Engineer: What is the target?

Analyst: A MarR family transcriptional regulator from a Gemmatimonadota bacterium, possibly just one domain of it. The site combines several helices with neighboring loops.

Engineer: The target sequence is: MDKHRRGELTDRFVSVVDQLNRLMSGGNWVRLRILDLNVHHVNTLQVLNQNGPLRMSTIADHLGSTQSHATNVVKKLVDRKYLNRKSDPDDRRVVICEITAMGKLIADRYMELVTQRATSMAEVWDEEQLESVVACLELFCRDGAASRDRSGSGSG

The starting minibinder, 68 residues long, is: SDDDEEDEKYMKKLIKKIMKLAKKKDKKARKQLAKLLAPLVKFARKKGKKYRKEAREVLFYVFNAFPD

In silico complex, binder last:
């Protein structure tokens, strides 16, 4: 019983830590040194892994960035064979991005690392402390997403 | 202004405490750290964009400094 409740709180904590990492806009604060990828590259892989093929404009929206920046992020991932880029069969002017099998492995490795670190952190807190931290961070991330850098009024 | 200076002083002091605790590996320090995260977030949400940016950076450090 306690194990199930704690598992649910830990899953929520993992999710909110991942959301917090996605809100980092500086790039230089989050580095996957194993892969030489920044937070925007990882976020793009995660979004495509979770949602399937997406248009470039949708990727830009998820990154809270310009389409020019999203294009550069995608270019590196395509060069690395983590994504494929193709035209929409119904509209050849629309670019669709799709994660590859190798890209999925990278995205899964990132989530494994986040999960291990978040779970290790959560283990030192009792259930009340964990619930308080999770609830607090969920509200914080919600506010951050609502005022993200997409409109040029970023939280810095 | 005096209010802005006091807000900055409070935030700086809170971050300093959080950073000291985040560097420690013992369970007592990590439990005390949890008690400071809510005040940090509450203050940042109340005081605006500048403080939310600082809080986000501190929270990121805290969550990435834990794993051993």
């Amino acid at each position: 019983m306690d194990k199930h409740r704690r598992g649910e709180l830990t899953d929520r904590f993992v999710s909110v830590v991942d959301q917090l990492n996605r809100l980092m806009s500086g790039g230089n604060w989050v580095r996957l040194r194993i892969l030489d990828l920044n937070v925007h590259h990882v976020n793009t892989l995660q979004v495509l892994n979770q949602n399937g093929p997406l248009r470039m404009s949708t990727i830009a929206d998820h990154l809270g960035s310009t389409q020019s920046h999203a294009t550069n992020v995608v270019k590196k991932l395509v060069d690395r064979k983590y994504l494929n880029r193709k035209s929409d069969p119904d509209d050849r002017r629309v670019v669709i991005c799709e994660i590859t099998a190798m890209g999925k492995l990278i995205a899964d490795r990132y989530m494994e690392l986040v999960t291990q670190r978040a779970t290790s952190m959560a283990e030192v807190w009792d259930e009340e402390q964990l619930e308080s931290v999770v609830a607090c961070l969920e509200l914080f991330c919600r506010d951050g997403a609502a005022s993200r850098d997409r409109s040029g009024s970023g939280s810095g | 202004s005096d209010d802005d200076e006091e807000d900055e002083k409070y935030m700086k002091k809170l971050i300093k405490k959080i950073m000291k605790l985040a560097k420690k590996k013992d369970k007592k320090a990590r439990k005390q750290l949890a008690k400071l995260l809510a005040p940090l977030v509450k203050f940042a949400r109340k005081k605006g964009k500048k403080y939310r940016k600082e809080a986000r950076e501190v929270l990121f450090y805290v969550f990435n400094a834990f794993p051993d």

What kind of evidence do we have?

Analyst: All structures and binding effects here are computed, and none has been checked by experiment. Each mutant is compared with the parent, the best design so far.

Engineer: What about changing binder alanine 34 to aspartate and phenylalanine 66 to histidine?

Analyst: The mutant is predicted to bind far worse. In the parent, Ala34 in helix 2 rests against target Trp125, and loop residue Phe66 against target Met121. Burying a charge may be costly, but no reliable pose emerges, and the substitutions cannot be separated.

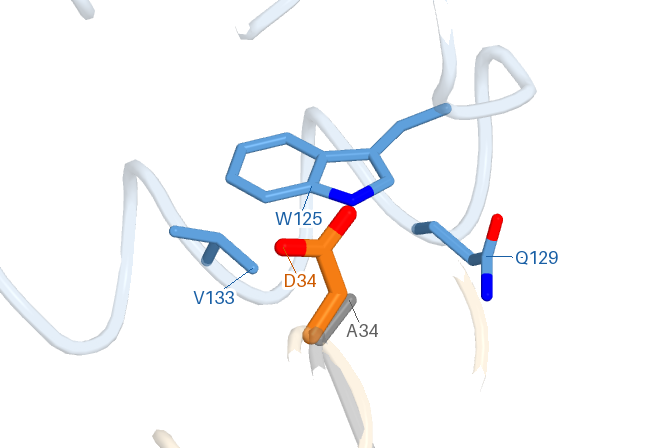
Alanine 34 to aspartate, overlaid on the parent's pose near target Trp125, Gln129 and Val133, with the old side chain gray, the new orange and target residues blue. In every panel, a dashed line is a polar contact in that particular model; some don't hold up in repeat predictions, and the text doesn't count them.

Engineer: And lysine 27 to proline, in helix 2?

Analyst: Predicted affinity is essentially unchanged. Proline gives up lysine's contact with target Val124, which therefore seems dispensable. Lys27 stays.

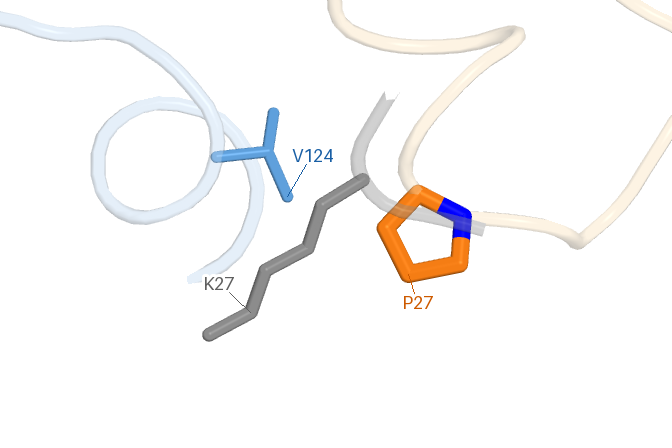
Lysine 27 to proline, beside target Val124.

Engineer: Suppose we combine lysine 31 to arginine, alanine 34 to leucine, glutamate 57 to lysine and proline 67 to asparagine?

Analyst: That is computed to be strongly unfavorable. The parent's Lys31 makes a backbone hydrogen bond to target Gln129, Glu57 in helix 3 lies against target Trp29, and loop residue Pro67 has no lasting contact. Leucine might crowd target Trp125, but without a dependable pose no single cause stands out.

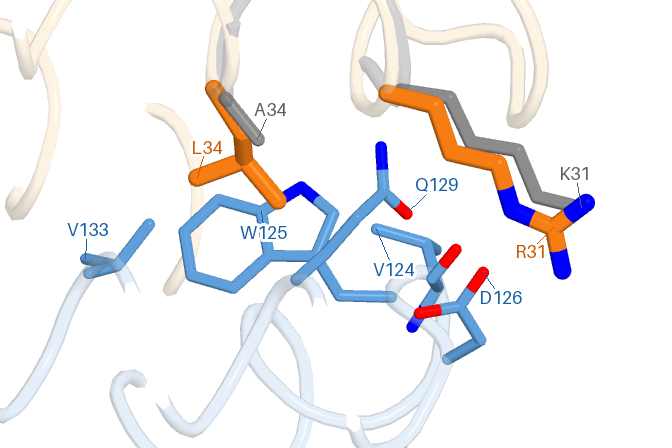
Alanine 34 to leucine and lysine 31 to arginine, overlaid on the parent's pose near target Val124, Trp125 and Gln129.

Engineer: How about phenylalanine 66 to glycine?

Analyst: Predicted affinity rises, making this the parent. The ring's contact with target Met121 goes, and glycine only grazes target Arg117. However, binder Val62 and Phe63 gain backbone hydrogen bonds to Arg117, and binder Asn64 bonds to target Asn21. A more flexible loop may let these neighbors settle.

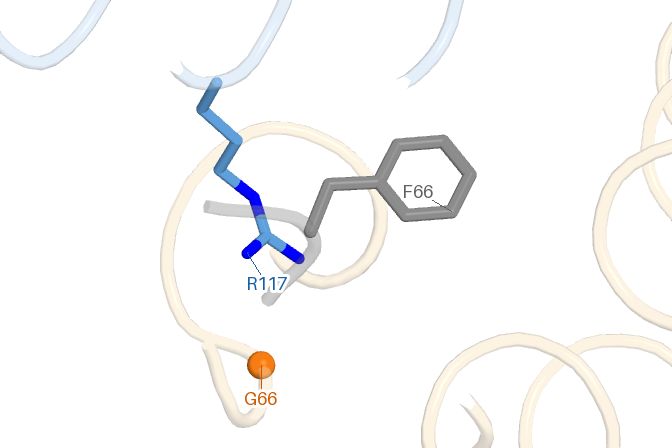
Phenylalanine 66 to glycine near target Arg117, with the old binder overlaid on the new pose.

Engineer: What does arginine 30 to glutamine do in helix 2?

Analyst: It ranks about level, so arginine stays. Glutamine loses a hydrogen bond to target Ser120 but keeps the Val124 packing and the backbone bond to Trp125. The charge appears unnecessary.

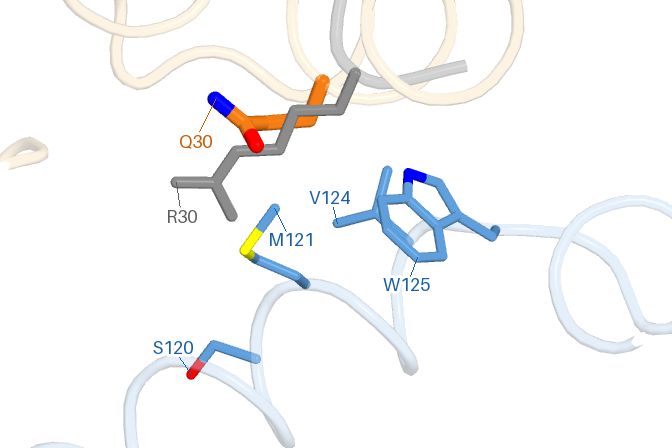
Arginine 30 to glutamine, among target Ser120, Met121, Val124 and Trp125.

Engineer: And alanine 38 to methionine with phenylalanine 63 to leucine?

Analyst: The predicted effect is negative. Met38 in helix 2 packs against target Cys136, which alanine only brushed. In helix 3, Phe63 reaches target Phe13, Val17, Leu20, Met121 and Leu137, whereas leucine loses Leu20, Leu137 and a backbone bond to Arg117. An underfilled pocket is plausible, though neither substitution is isolated.

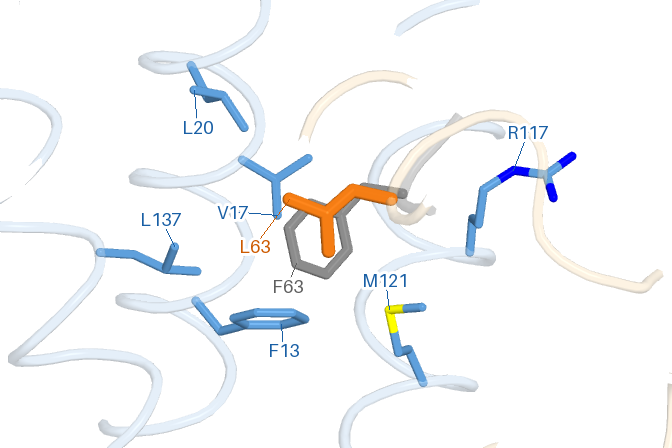
Phenylalanine 63 to leucine, among target Phe13, Val17, Leu20, Met121 and Leu137.

Engineer: What about arginine 30 to tyrosine, leucine 37 to isoleucine, alanine 38 to valine and alanine 65 to proline?

Analyst: This mutant is predicted to bind better and becomes the parent. Along helix 2, Tyr30 trades the hydrogen bond to target Ser120 for packing across Ser120, Met121 and Val124. Ile37 meets target Trp125, and Val38 covers target Ser132, Val133 and Cys136. In the loop, Pro65 reaches target Leu113 and Val114. Broader nonpolar coverage probably helps, but the credit is shared.

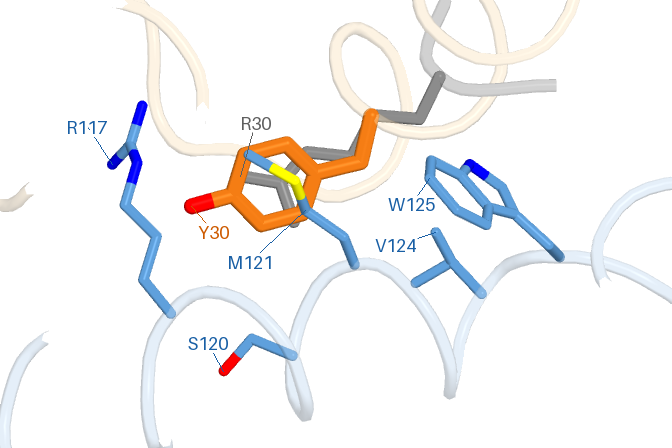
Arginine 30 to tyrosine, near target Ser120, Met121, Val124 and Trp125.

Engineer: And arginine 56 to leucine, in helix 3?

Analyst: The predicted effect is neutral, and the parent stands. Leucine keeps target Phe140 and adds Leu20, Leu23 and Met24, while binder Pro65 loses target Val114. Extra contacts need not bring a gain.

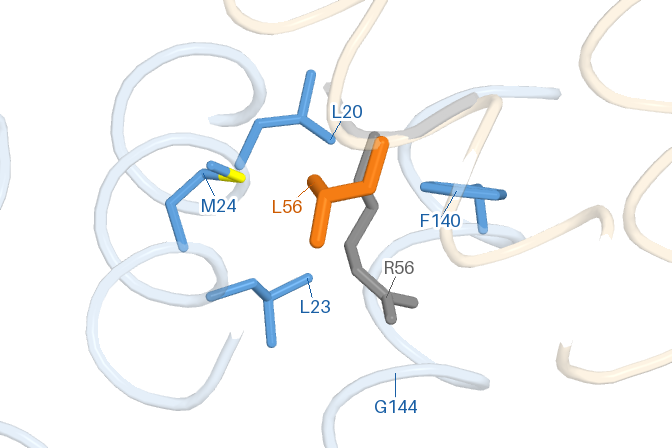
Arginine 56 to leucine, near target Leu20, Leu23, Met24 and Phe140.

Engineer: What happens with proline 67 to serine?

Analyst: Predicted affinity hardly moves, so proline stays. Its packing against target Arg33 disappears, perhaps offset by a new backbone bond between binder Gly66 and that arginine.

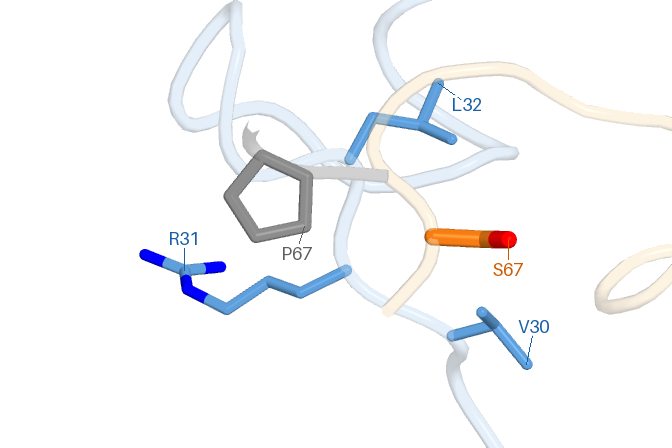
Proline 67 to serine near target Val30, Arg31 and Leu32, with the old binder overlaid on the new pose.

Engineer: And valine 41 to methionine with phenylalanine 63 to methionine?

Analyst: The pair ranks alongside the parent and is not kept. Met63 loses target Leu20 and Leu137, while Met41 in helix 2 retains target Cys136 and Phe140 and picks up Leu137. One may compensate for the other.

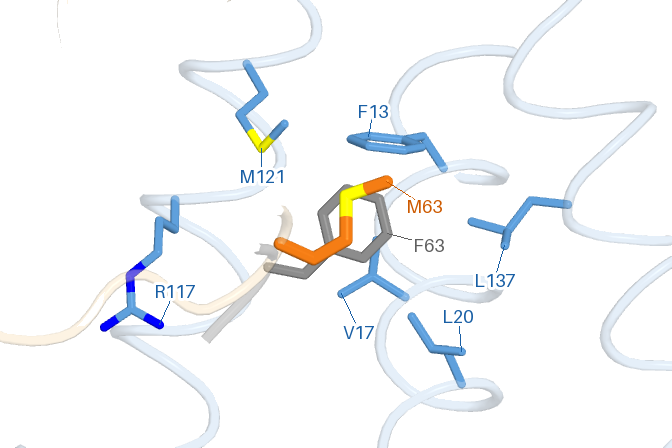
Phenylalanine 63 to methionine, among target Phe13, Val17, Leu20, Met121 and Leu137.

Engineer: How about alanine 34 to glycine with lysine 53 to glutamate?

Analyst: That is computed to be favorable, and both carry forward. Glycine only skims target Trp125 and Gln129, where alanine packed, but binder Ile37 gains target Val133 and Leu137. Removing the methyl may let helix 2 sit closer. Position 53 in helix 3 has no persistent contact either way, yet its charge reversal could contribute.

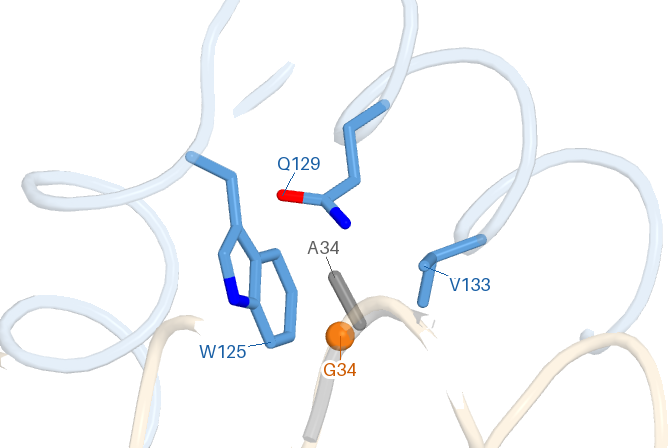
Alanine 34 to glycine, beside target Trp125, Gln129 and Val133.

Engineer: And proline 65 to alanine?

Analyst: Predicted affinity falls, so proline remains. Alanine loses target Leu113 and Val114 without forming a replacement contact, and binder Ala22 loses its backbone bond to target Arg117. The loop may be less well anchored.

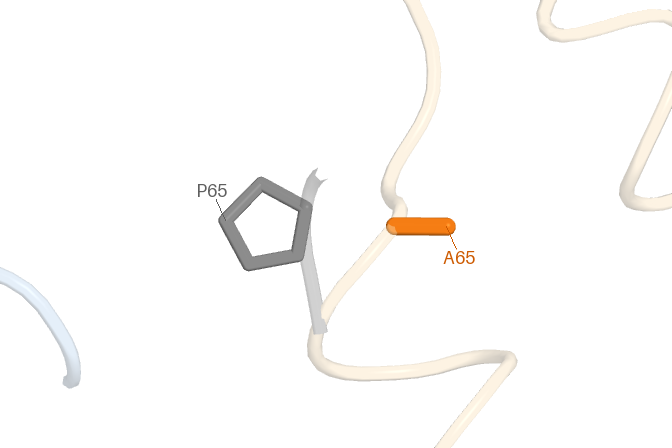
Proline 65 to alanine, with the old binder overlaid on the new pose and no target residue near enough to draw.

Engineer: What about arginine 52 to glutamine, in helix 3?

Analyst: The computed difference is negligible, and the parent is retained. Both side chains lie against target Phe140, so that contact apparently needs no charge.

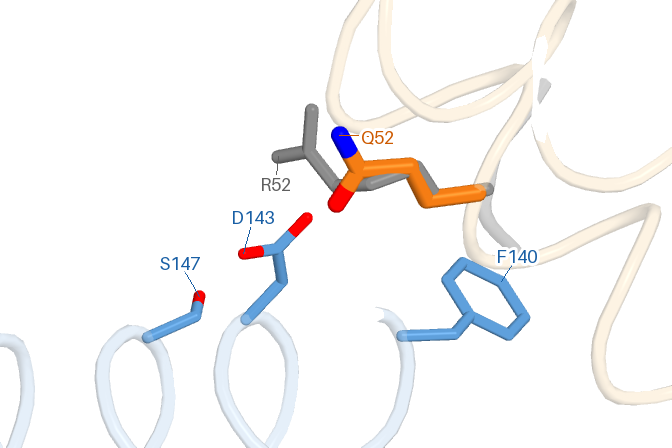
Arginine 52 to glutamine, near target Phe140, Asp143 and Ser147.

Engineer: And phenylalanine 63 to isoleucine?

Analyst: It ranks worse and is dropped. Of the ring's target partners, only Val17 remains, and a new backbone bond to target Arg117 does not make up the loss. The shorter, branched side chain seems unable to span the pocket.

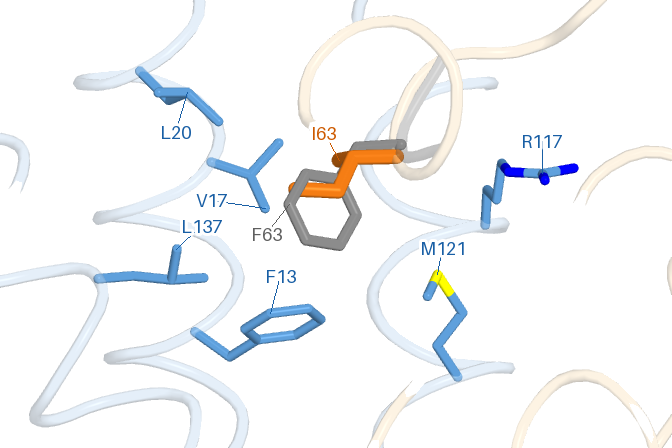
Phenylalanine 63 to isoleucine, among target Phe13, Val17, Leu20, Met121 and Leu137.

Engineer: Suppose we pair lysine 31 to glutamate with phenylalanine 63 to aspartate?

Analyst: Predicted affinity falls sharply, and no trustworthy pose forms. Lys31 in helix 2 only grazes the target in this parent, so the likelier cause is a carboxylate replacing the ring in its oily pocket, though that is an inference.

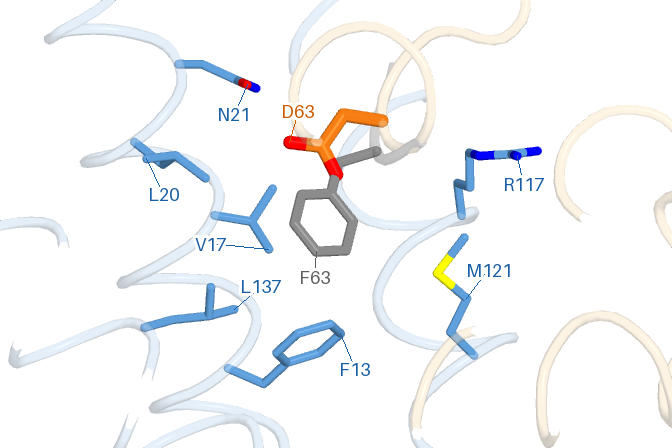
Phenylalanine 63 to aspartate, overlaid on the parent's pose near target Phe13, Val17, Met121 and Leu137.

Engineer: And lysine 25 to glutamate with proline 65 to threonine?

Analyst: The predicted effect is positive, giving a new parent. Thr65 exchanges packing on target Leu113 and Val114 for a backbone hydrogen bond to Arg117, an anchor alanine lacked. Loop position 25 only brushes Arg117 before and after, but a negative charge may suit that neighbor. Either substitution could be responsible.

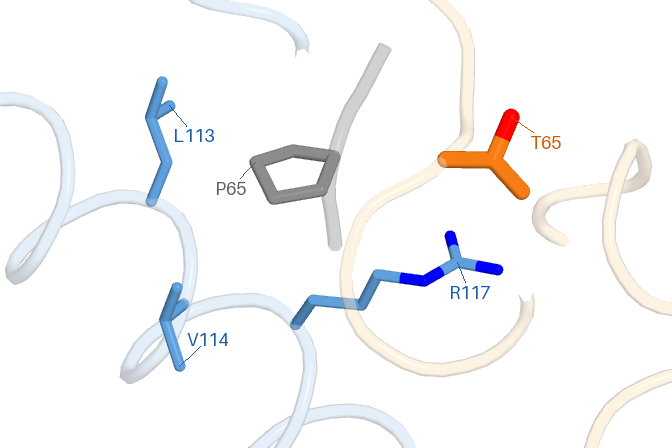
Proline 65 to threonine, near target Leu113, Val114 and Arg117.

Engineer: What about leucine 33 to tryptophan, in helix 2?

Analyst: The mutant is predicted to bind worse. Tryptophan presses on target Met121, which leucine scarcely reached, but binder Val62 loses Met121 and binder Ala22 loses its bond to target Arg117. The bulky ring may displace its neighbors, so leucine stays.

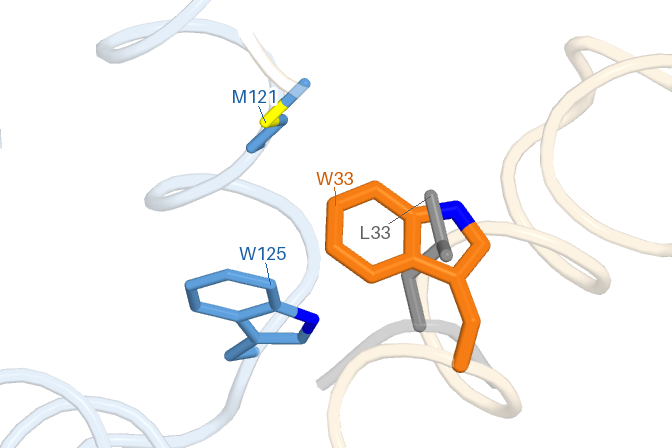
Leucine 33 to tryptophan, beside target Met121 and Trp125.

Engineer: Which design comes out best overall?

Analyst: The parent carrying Glu25, Tyr30, Gly34, Ile37, Val38, Glu53, Thr65 and Gly66. It is predicted to bind far better than the start, with a confidently modeled interface.

Its sequence is: SDDDEEDEKYMKKLIKKIMKLAKKEDKKAYKQLGKLIVPLVKFARKKGKKYREEAREVLFYVFNTGPD

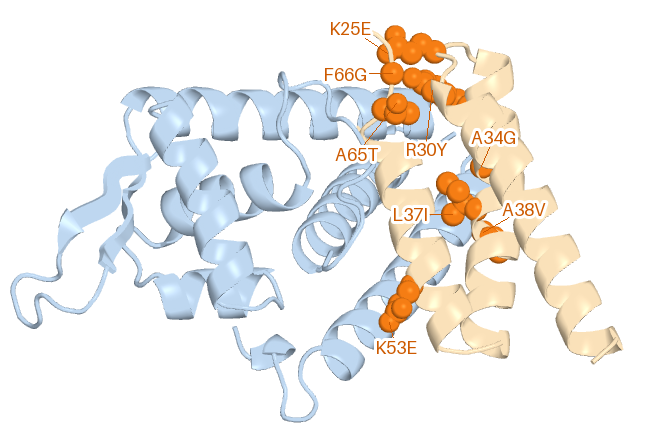
The final complex, with the target pale blue, the binder pale orange and side chains differing from the start as orange spheres.

Engineer: So what does this target want from a binder?

Analyst: The predictions favor phenylalanine at binder position 63, filling the pocket of target Phe13, Val17, Met121 and Leu137. On helix 2, they favor a combination of aromatic Tyr30, tiny Gly34 and branched Ile37 and Val38 along the target stretch from Ser120 to Leu137. Flexible Gly66 is preferred in the loop, with the backbones of Ala22, Val62 and Thr65 bonding to target Arg117.

The final model also sets binder Phe60 against target Met24 and Val30, Val41 against target Phe140, and Arg45 in a salt bridge with target Asp143, though none is varied alone. Binder positions 27, 52, 56 and 67 appear tolerant.

The predictions argue against tryptophan at 33, alanine at 65 and isoleucine at 63. From combined substitutions, they also caution against leucine or a charge at 63, and against bulk or charge at 34.